# Designing a minibinder against the ascorbate-specific PTS system EIIA component from Bacilli

Target sequence: MLSNLLNEKTVRIADGKKLDWKTSIKEASKPLLEDGTILNGYVSSMIDVVEKEGPYINIGPGIALAHAQPNGFVNRVGMALLKTKDSIALTSKDHMINIWFVLAAVDSNSHLESIKELTKLLTDPNNVEKLLSANSVCDLLNVIKNVDLNFAVKRKEDKK

Starting binder: QEKKKRRREEDKERKKHFFKAIPRILAEELRRDEGENSEEVREKIKELMEFLEEMFVEFMSRQ

Backbone model:
């Protein structure tokens, strides 16, 4: 369930006024650093991916998904979401971001399962619009909870 | 009519964006997990791509 990964501990808002894209990834990673899910080396690895390969982590308008190989820096599966009120350029103005996901997984299976949960959220344009317009952590958490509820209702309708 | 057409074009662009980004992420996973569980990982990637396509078809049909 998406709300097991994205909850009141891992979903945060910042204004973004003193952030650039590197410090946005670090800021988004803080809940996972604080609870020991990841080590600082993972944050450096995610930044290195962008520097070496370009802004491919821009996975939708206004949305970035930061991830890297665990390389001993990931202790368990985790996800975090930082919404920045100000748009931040991911390397250039062609990639303006307001929603920063961090994804940490220890192996390929948990990584792919976490991506599947995230795509349940992001493939519905109504959810994306709600995330981009949200003004509070409560608003963000409600969008996340509604994803889990909608998939539970859909399974019941499919059985009928 | 013009508002519905613009909304539909925006949704098509959103789908294109996700369909470019997700396969690239998944290909990096296959390259990094080289030689271990690669068949299982390929199957999960295929399932995820099918799931993504089904979700976009479902949402496009609601418009």
């Amino acid at each position: 369930m998406l709300s097991n990964l994205l909850n009141e501990k891992t979903v945060r808002i910042a204004d973004g006024k003193k952030l650039d894209w590197k410090t946005s990834i670090k800021e988004a990673s803080k809940p996972l650093l604080e609870d020991g899910t990841i080590l600082n080396g993972y944050v450096s690895s995610m930044i290195d991916v962008v520097e070496k390969e370009g802004p491919y982590i821009n996975i939708g308008p206004g949305i970035a998904l930061a991830h890297a190989q665990p390389n001993g820096f990931v202790n368990r599966v985790g996800m975090a979401l930082l919404k920045t009120k100000d748009s931040i350029a991911l390397t250039s103005k062609d990639h303006m971001i307001n929603i920063w996901f961090v994804l940490a997984a220890v192996d390929s299976n948990s990584h792919l399962e976490s991506i599947k949960e995230l795509t349940k959220l992001l493939t519905d344009p109504n959810n994306v619009e709600k995330l981009l317009s949200a003004n509070s952590v409560c608003d963000l958490l409600n969008v996340i909870k509604n994803v889990d509820l909608n998939f539970a209702v859909k399974r019941k309708e499919d059985k009928k | 009519q013009e508002k519905k057409k613009r909304r539909r074009e925006e949704d098509k662009e959103r789908k294109k964006h996700f369909f470019k980004a997700i396969p690239r992420i998944l290909a990096e996973e296959l390259r990094r997990d080289e030689g271990e569980n690669s068949e299982e990982v390929r199957e999960k990637i295929k399932e995820l791509m099918e799931f993504l396509e089904e979700m976009f078809v479902e949402f496009m049909s609601r418009q």

All structures and binding effects described here were computed, not measured.

## Mutant 1: R24K

R24K, in the binder's first helix, left predicted binding essentially unchanged. Neither version could be placed confidently on the target, so there were no reliable contacts to compare. The starting sequence remained the working design.

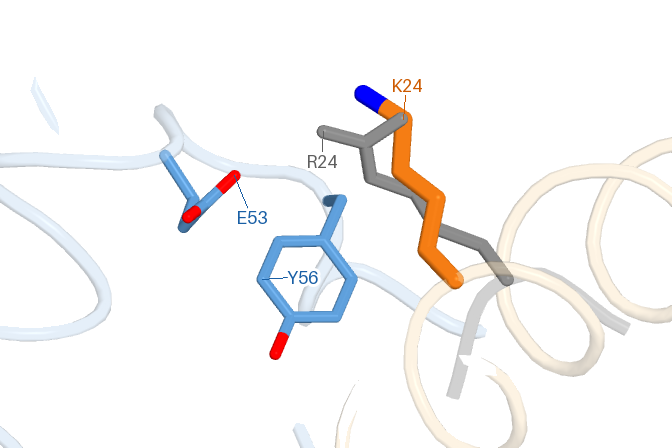
R24K with target Glu53 and Tyr56; close-ups show the old side chain in gray, the new one in orange and target residues in blue. These views use one predicted model apiece and draw its polar contacts as dashes; the discussion ignores those that don't recur across predictions.

## Mutant 2: F51R

F51R, in the second helix, was predicted to impair binding and was dropped. It traded an aromatic ring for a positive charge, but with the binder's placement still uncertain, no contact could explain the decline.

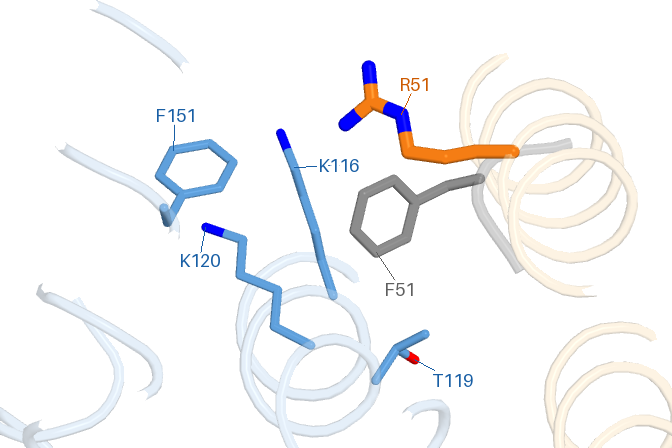
F51R with target Lys116, Thr119, Lys120 and Phe151.

## Mutant 3: K15M

With K15M, the binder was predicted to bind far better. It now settled into a defined position, with Met15 of the first helix against target Thr123 and Pro125. Methionine is long and flexible like lysine but uncharged, which probably let it nestle against these residues without the cost of burying a charge. This became the working design.

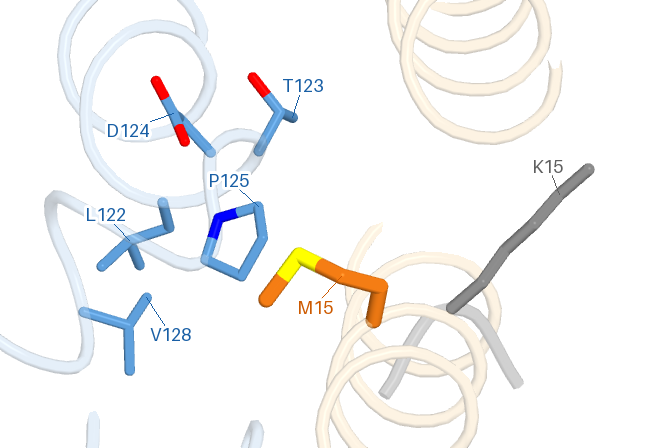
K15M with target Leu122, Thr123, Asp124, Pro125 and Val128.

## Mutant 4: F18V+M55R

F18V+M55R was expected to help, and both replacements were carried forward. In the first helix, Phe18 had touched target Ile59, Thr119, Leu122 and Thr123, whereas the smaller valine reached only Leu122. In the second, Arg55 kept methionine's contact with target Thr123, added a hydrogen bond to it and leaned on Phe151, although it came close to the like-charged Lys154.

Binder Ile22 also gained contact with target Thr119, and binder Arg24 bonded to the backbone of target Tyr56. Binder His17 and Glu29 lost their respective links to target Pro61 and His111. The side chains may have fitted together better overall, but neither replacement could be credited alone.

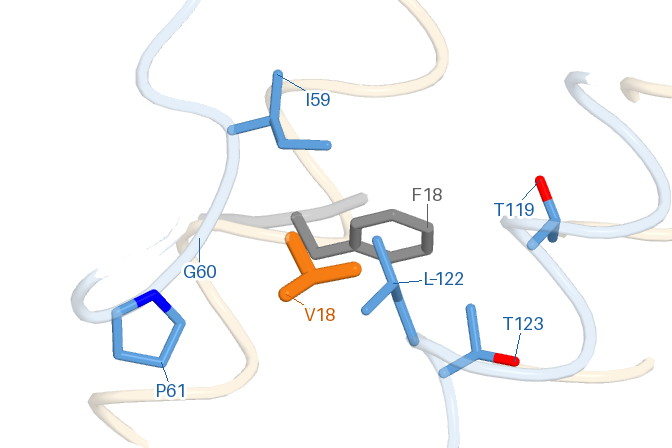
F18V with target Ile59, Thr119, Leu122 and Thr123.

## Mutant 5: H17F+I22L

The first-helix pair H17F+I22L was predicted to bind worse and was discarded. Phe17 retained histidine's contacts with the target's Asn58–Gly60 loop and reached Pro61, but its ring could not hydrogen-bond to the Asn58 backbone. Leu22 met target Thr119 as isoleucine had. Binder Glu29 regained its bond to target His111, while binder Lys44 left target Asn109. The lost backbone bond or leucine's different branching might have contributed.

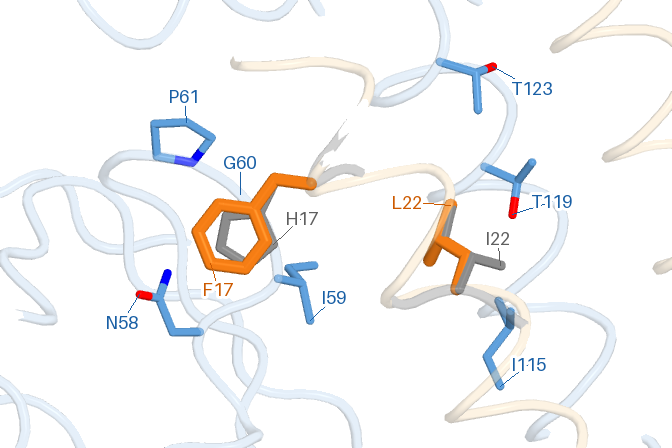
H17F+I22L with target Asn58, Ile59, Gly60, Pro61 and Thr119.

## Mutant 6: E10R

E10R was predicted to improve binding and entered the working design. Glu10, early in the first helix, had no stable partner, but arginine formed a salt bridge with target Glu129. Binder Arg14 joined it there, and binder Met15 extended to target Val128. Reversing the charge beside an acidic residue probably drew this end of the helix closer.

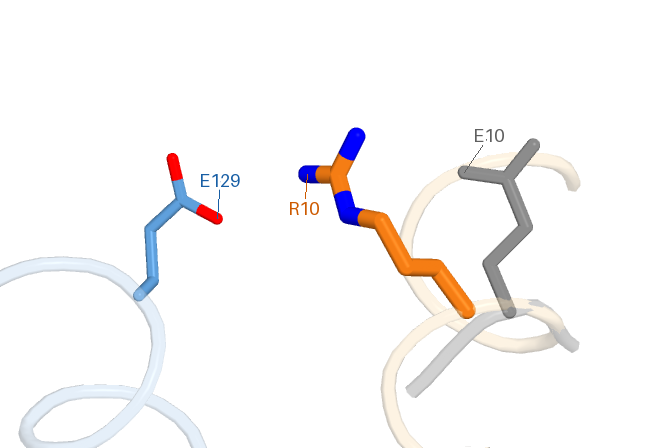
E10R with target Glu129.

## Mutant 7: V41I

V41I made no appreciable difference to predicted binding and was not kept. Valine, in the second helix, touched target Ser108, and the larger isoleucine also reached Asn109 and Leu112. Binder Glu40 meanwhile lost its hydrogen bond to target Asn109, perhaps offsetting the extra packing.

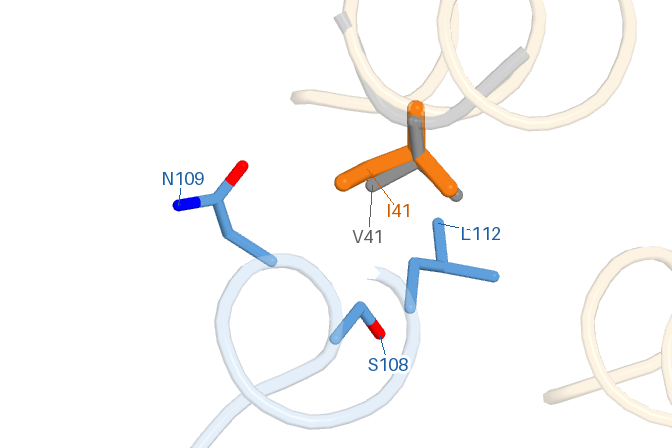
V41I with target Ser108, Asn109 and Leu112.

## Mutant 8: K44H

K44H was expected neither to help nor to hurt. Lys44, in the second helix, lay against target Asn109 and Leu112 and formed a salt bridge with Glu113. Histidine preserved the packing and offered hydrogen bonds to Asn109 and Glu113 instead, apparently an even exchange. Lysine stayed.

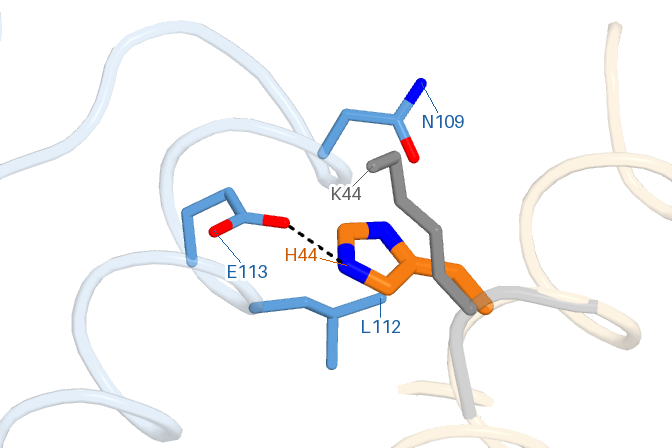
K44H with target Asn109, Leu112 and Glu113.

## Mutant 9: R7K

Predicted binding held steady with R7K, near the start of the first helix. Both side chains hydrogen-bonded to target Asn126, suggesting that either long donor would serve. The working design kept arginine.

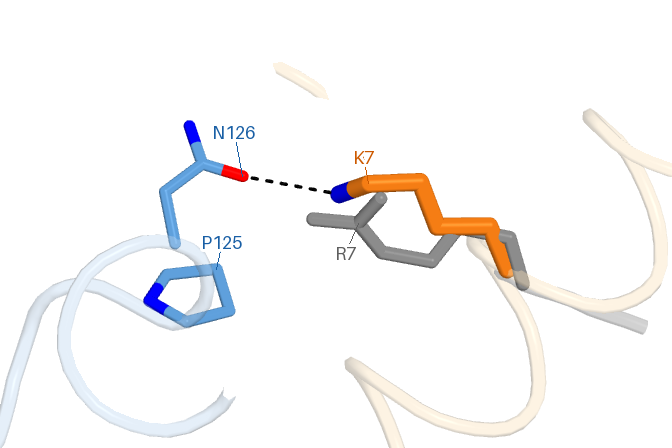
R7K with target Pro125 and Asn126.

## Mutant 10: H17F+E29S

H17F+E29S was predicted to bind about as well as the working design and was not adopted. Phe17 again exchanged the backbone bond to target Asn58 for contact with Pro61, but this time binder Arg24 bonded to that backbone. Further along the first helix, Ser29 kept glutamate's hydrogen bond to target His111 while losing Ser108 and Leu112. Binder Glu40 and Val41 also disengaged from target Asn109 and Ser108. His17 thus seemed dispensable in this setting, possibly because Arg24 compensated.

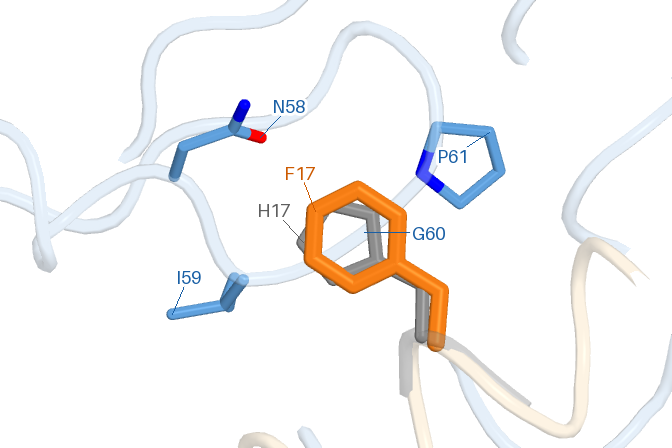
H17F with target Asn58, Ile59, Gly60 and Pro61.

## Mutant 11: R14Q+L48K

R14Q+L48K was expected to hurt badly and was rejected. The binder could no longer be positioned reliably. Arg14 had rested on target Pro61 and formed a salt bridge with Glu129, which neutral glutamine could not do. Leu48, in the second helix, had packed against target Leu112, Ile115 and Lys116, a largely nonpolar patch bordered by positive charge and a likely poor home for lysine. Either replacement, or both, could have been responsible.

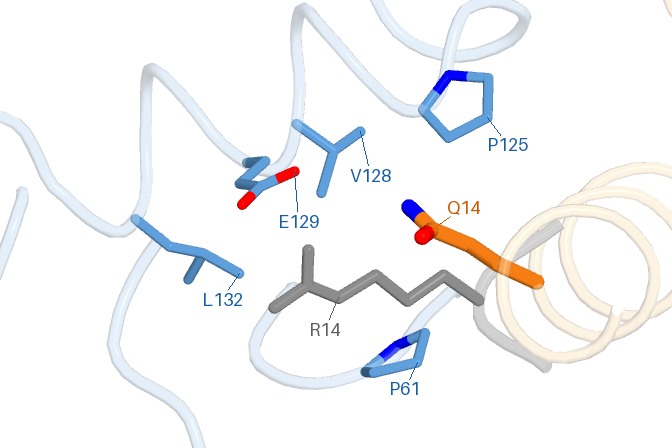
R14Q with target Pro61, Pro125, Val128, Glu129 and Leu132.

## Mutant 12: F51Y+R55Y

The second-helix pair F51Y+R55Y was predicted to bind much worse, so it was set aside. Phe51 had lain against target Lys116, Thr119, Lys120 and Phe151, but Tyr51 made no lasting contact. Tyr55 only grazed target Thr123, losing arginine's hydrogen bond and its contact with Phe151.

The binder shifted, picking up contacts with target Pro61, His67 and Ser108 but losing others, including the salt bridge from its Lys44 to target Glu113. The added hydroxyl at 51 or the rigid ring at 55 may have fitted poorly.

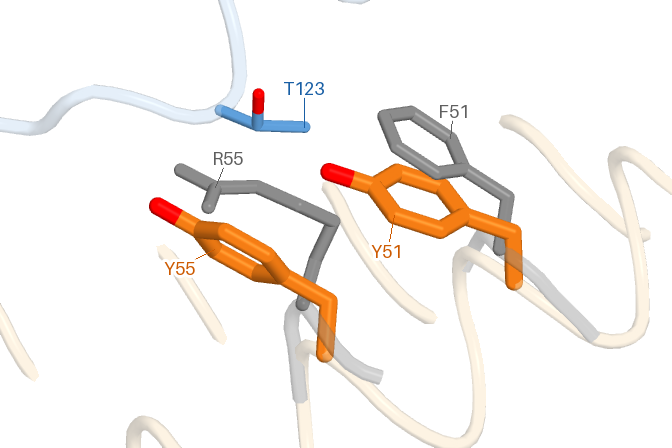
F51Y+R55Y with target Thr123, the old binder laid onto the new pose.

## Mutant 13: D11P

D11P was predicted to impair binding and went no further. Binder Asp11 had touched target Pro125, whereas proline found no consistent partner. Lacking a backbone amide hydrogen, it may also have distorted the first helix between Arg10 and Arg14, both partners of target Glu129.

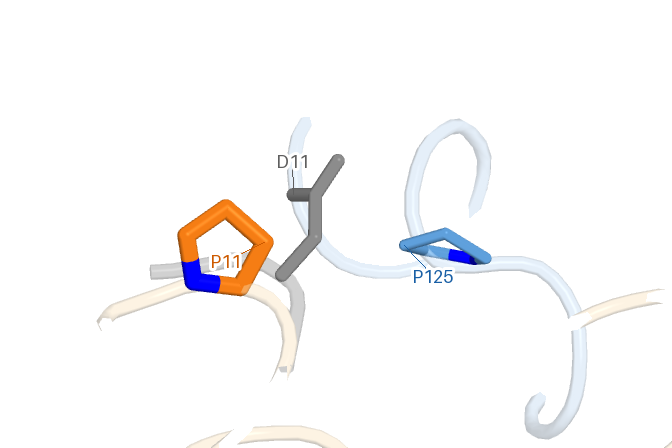
D11P with target Pro125.

## Mutant 14: E40Q

E40Q, in the second helix, had little effect on predicted binding and was not retained. Glutamate had hydrogen-bonded to target Asn109, which glutamine merely brushed, so that bond apparently contributed little.

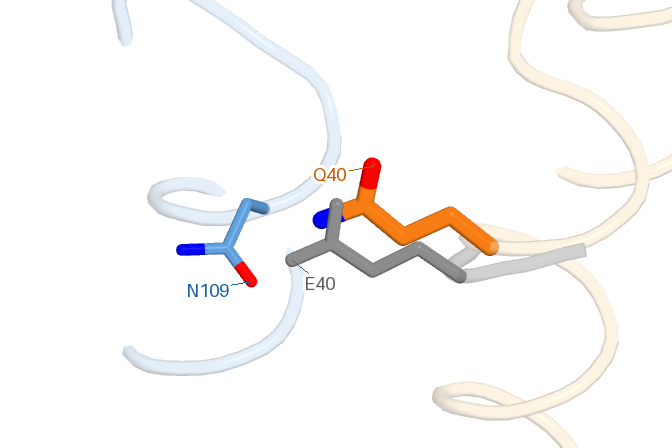
E40Q with target Asn109.

## Mutant 15: A21N+F59I

A21N+F59I was expected to hurt and was left out. Asn21 still touched target Ile59, but put a larger, polar group against that nonpolar side chain. Near the end of the second helix, Phe59 had packed on target Pro125, whereas isoleucine scarcely reached it or Thr123.

Binder His17 slid from target Asn58 and Ile59 toward Pro61, and binder Phe51 lost target Lys116. New contacts from binder Ile25 and Leu52, to target His67 and Thr119, evidently did not compensate. The effects of the two replacements could not be separated.

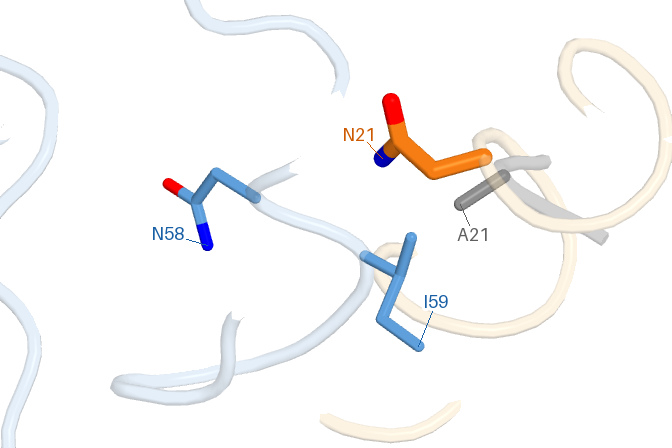
A21N with target Asn58 and Ile59.

## Mutant 16: E40R

Predicted binding barely moved with E40R, and the working design stood. Like glutamine, arginine lost the hydrogen bond and only skimmed target Asn109, while binder Lys44 gained packing against target Glu113. Position 40 seemed indifferent to charge.

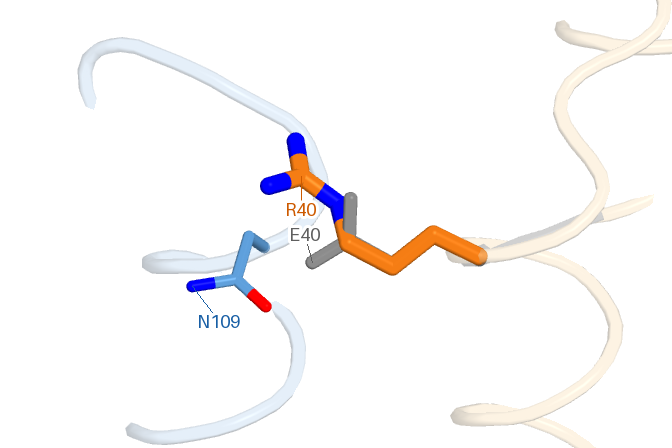
E40R with target Asn109.

## What the predictions favor

The best design was mutant 6, carrying E10R+K15M+F18V+M55R. It had a confidently modelled interface and was predicted to bind far better than the starting binder.

Final binder: QEKKKRRRERDKERMKHVFKAIPRILAEELRRDEGENSEEVREKIKELMEFLEERFVEFMSRQ

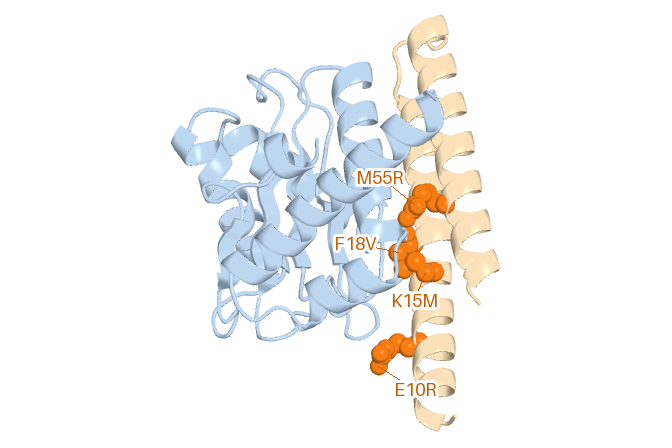
The final complex, with the target in pale blue, the binder in pale orange and side chains that differ from the start as orange spheres.

The predictions favored a binder that covered the target's Leu112–Pro125 surface with mostly nonpolar side chains and offered positive charge to Glu129. The clearest single gains came from methionine at binder position 15, against target Thr123 and Pro125, and arginine at 10, which shared target Glu129 with binder Arg14.

Binder Leu48, Phe51 and Phe59 supplied further packing, Val18 met target Leu122, Arg55 bonded to target Thr123, and Ala21 sat against target Ile59. Evidence for these came largely from paired replacements, so their individual importance remained uncertain. Binder positions 7, 40, 41 and 44 tolerated the alternatives tried.

The predictions argued against lysine at 15, arginine at 51 and proline at 11, and against the pairs H17F+I22L and A21N+F59I. They disfavored most strongly R14Q+L48K, which removed a salt bridge while charging a nonpolar contact, and F51Y+R55Y, which loosened the second helix from the target's Lys116–Thr123 face.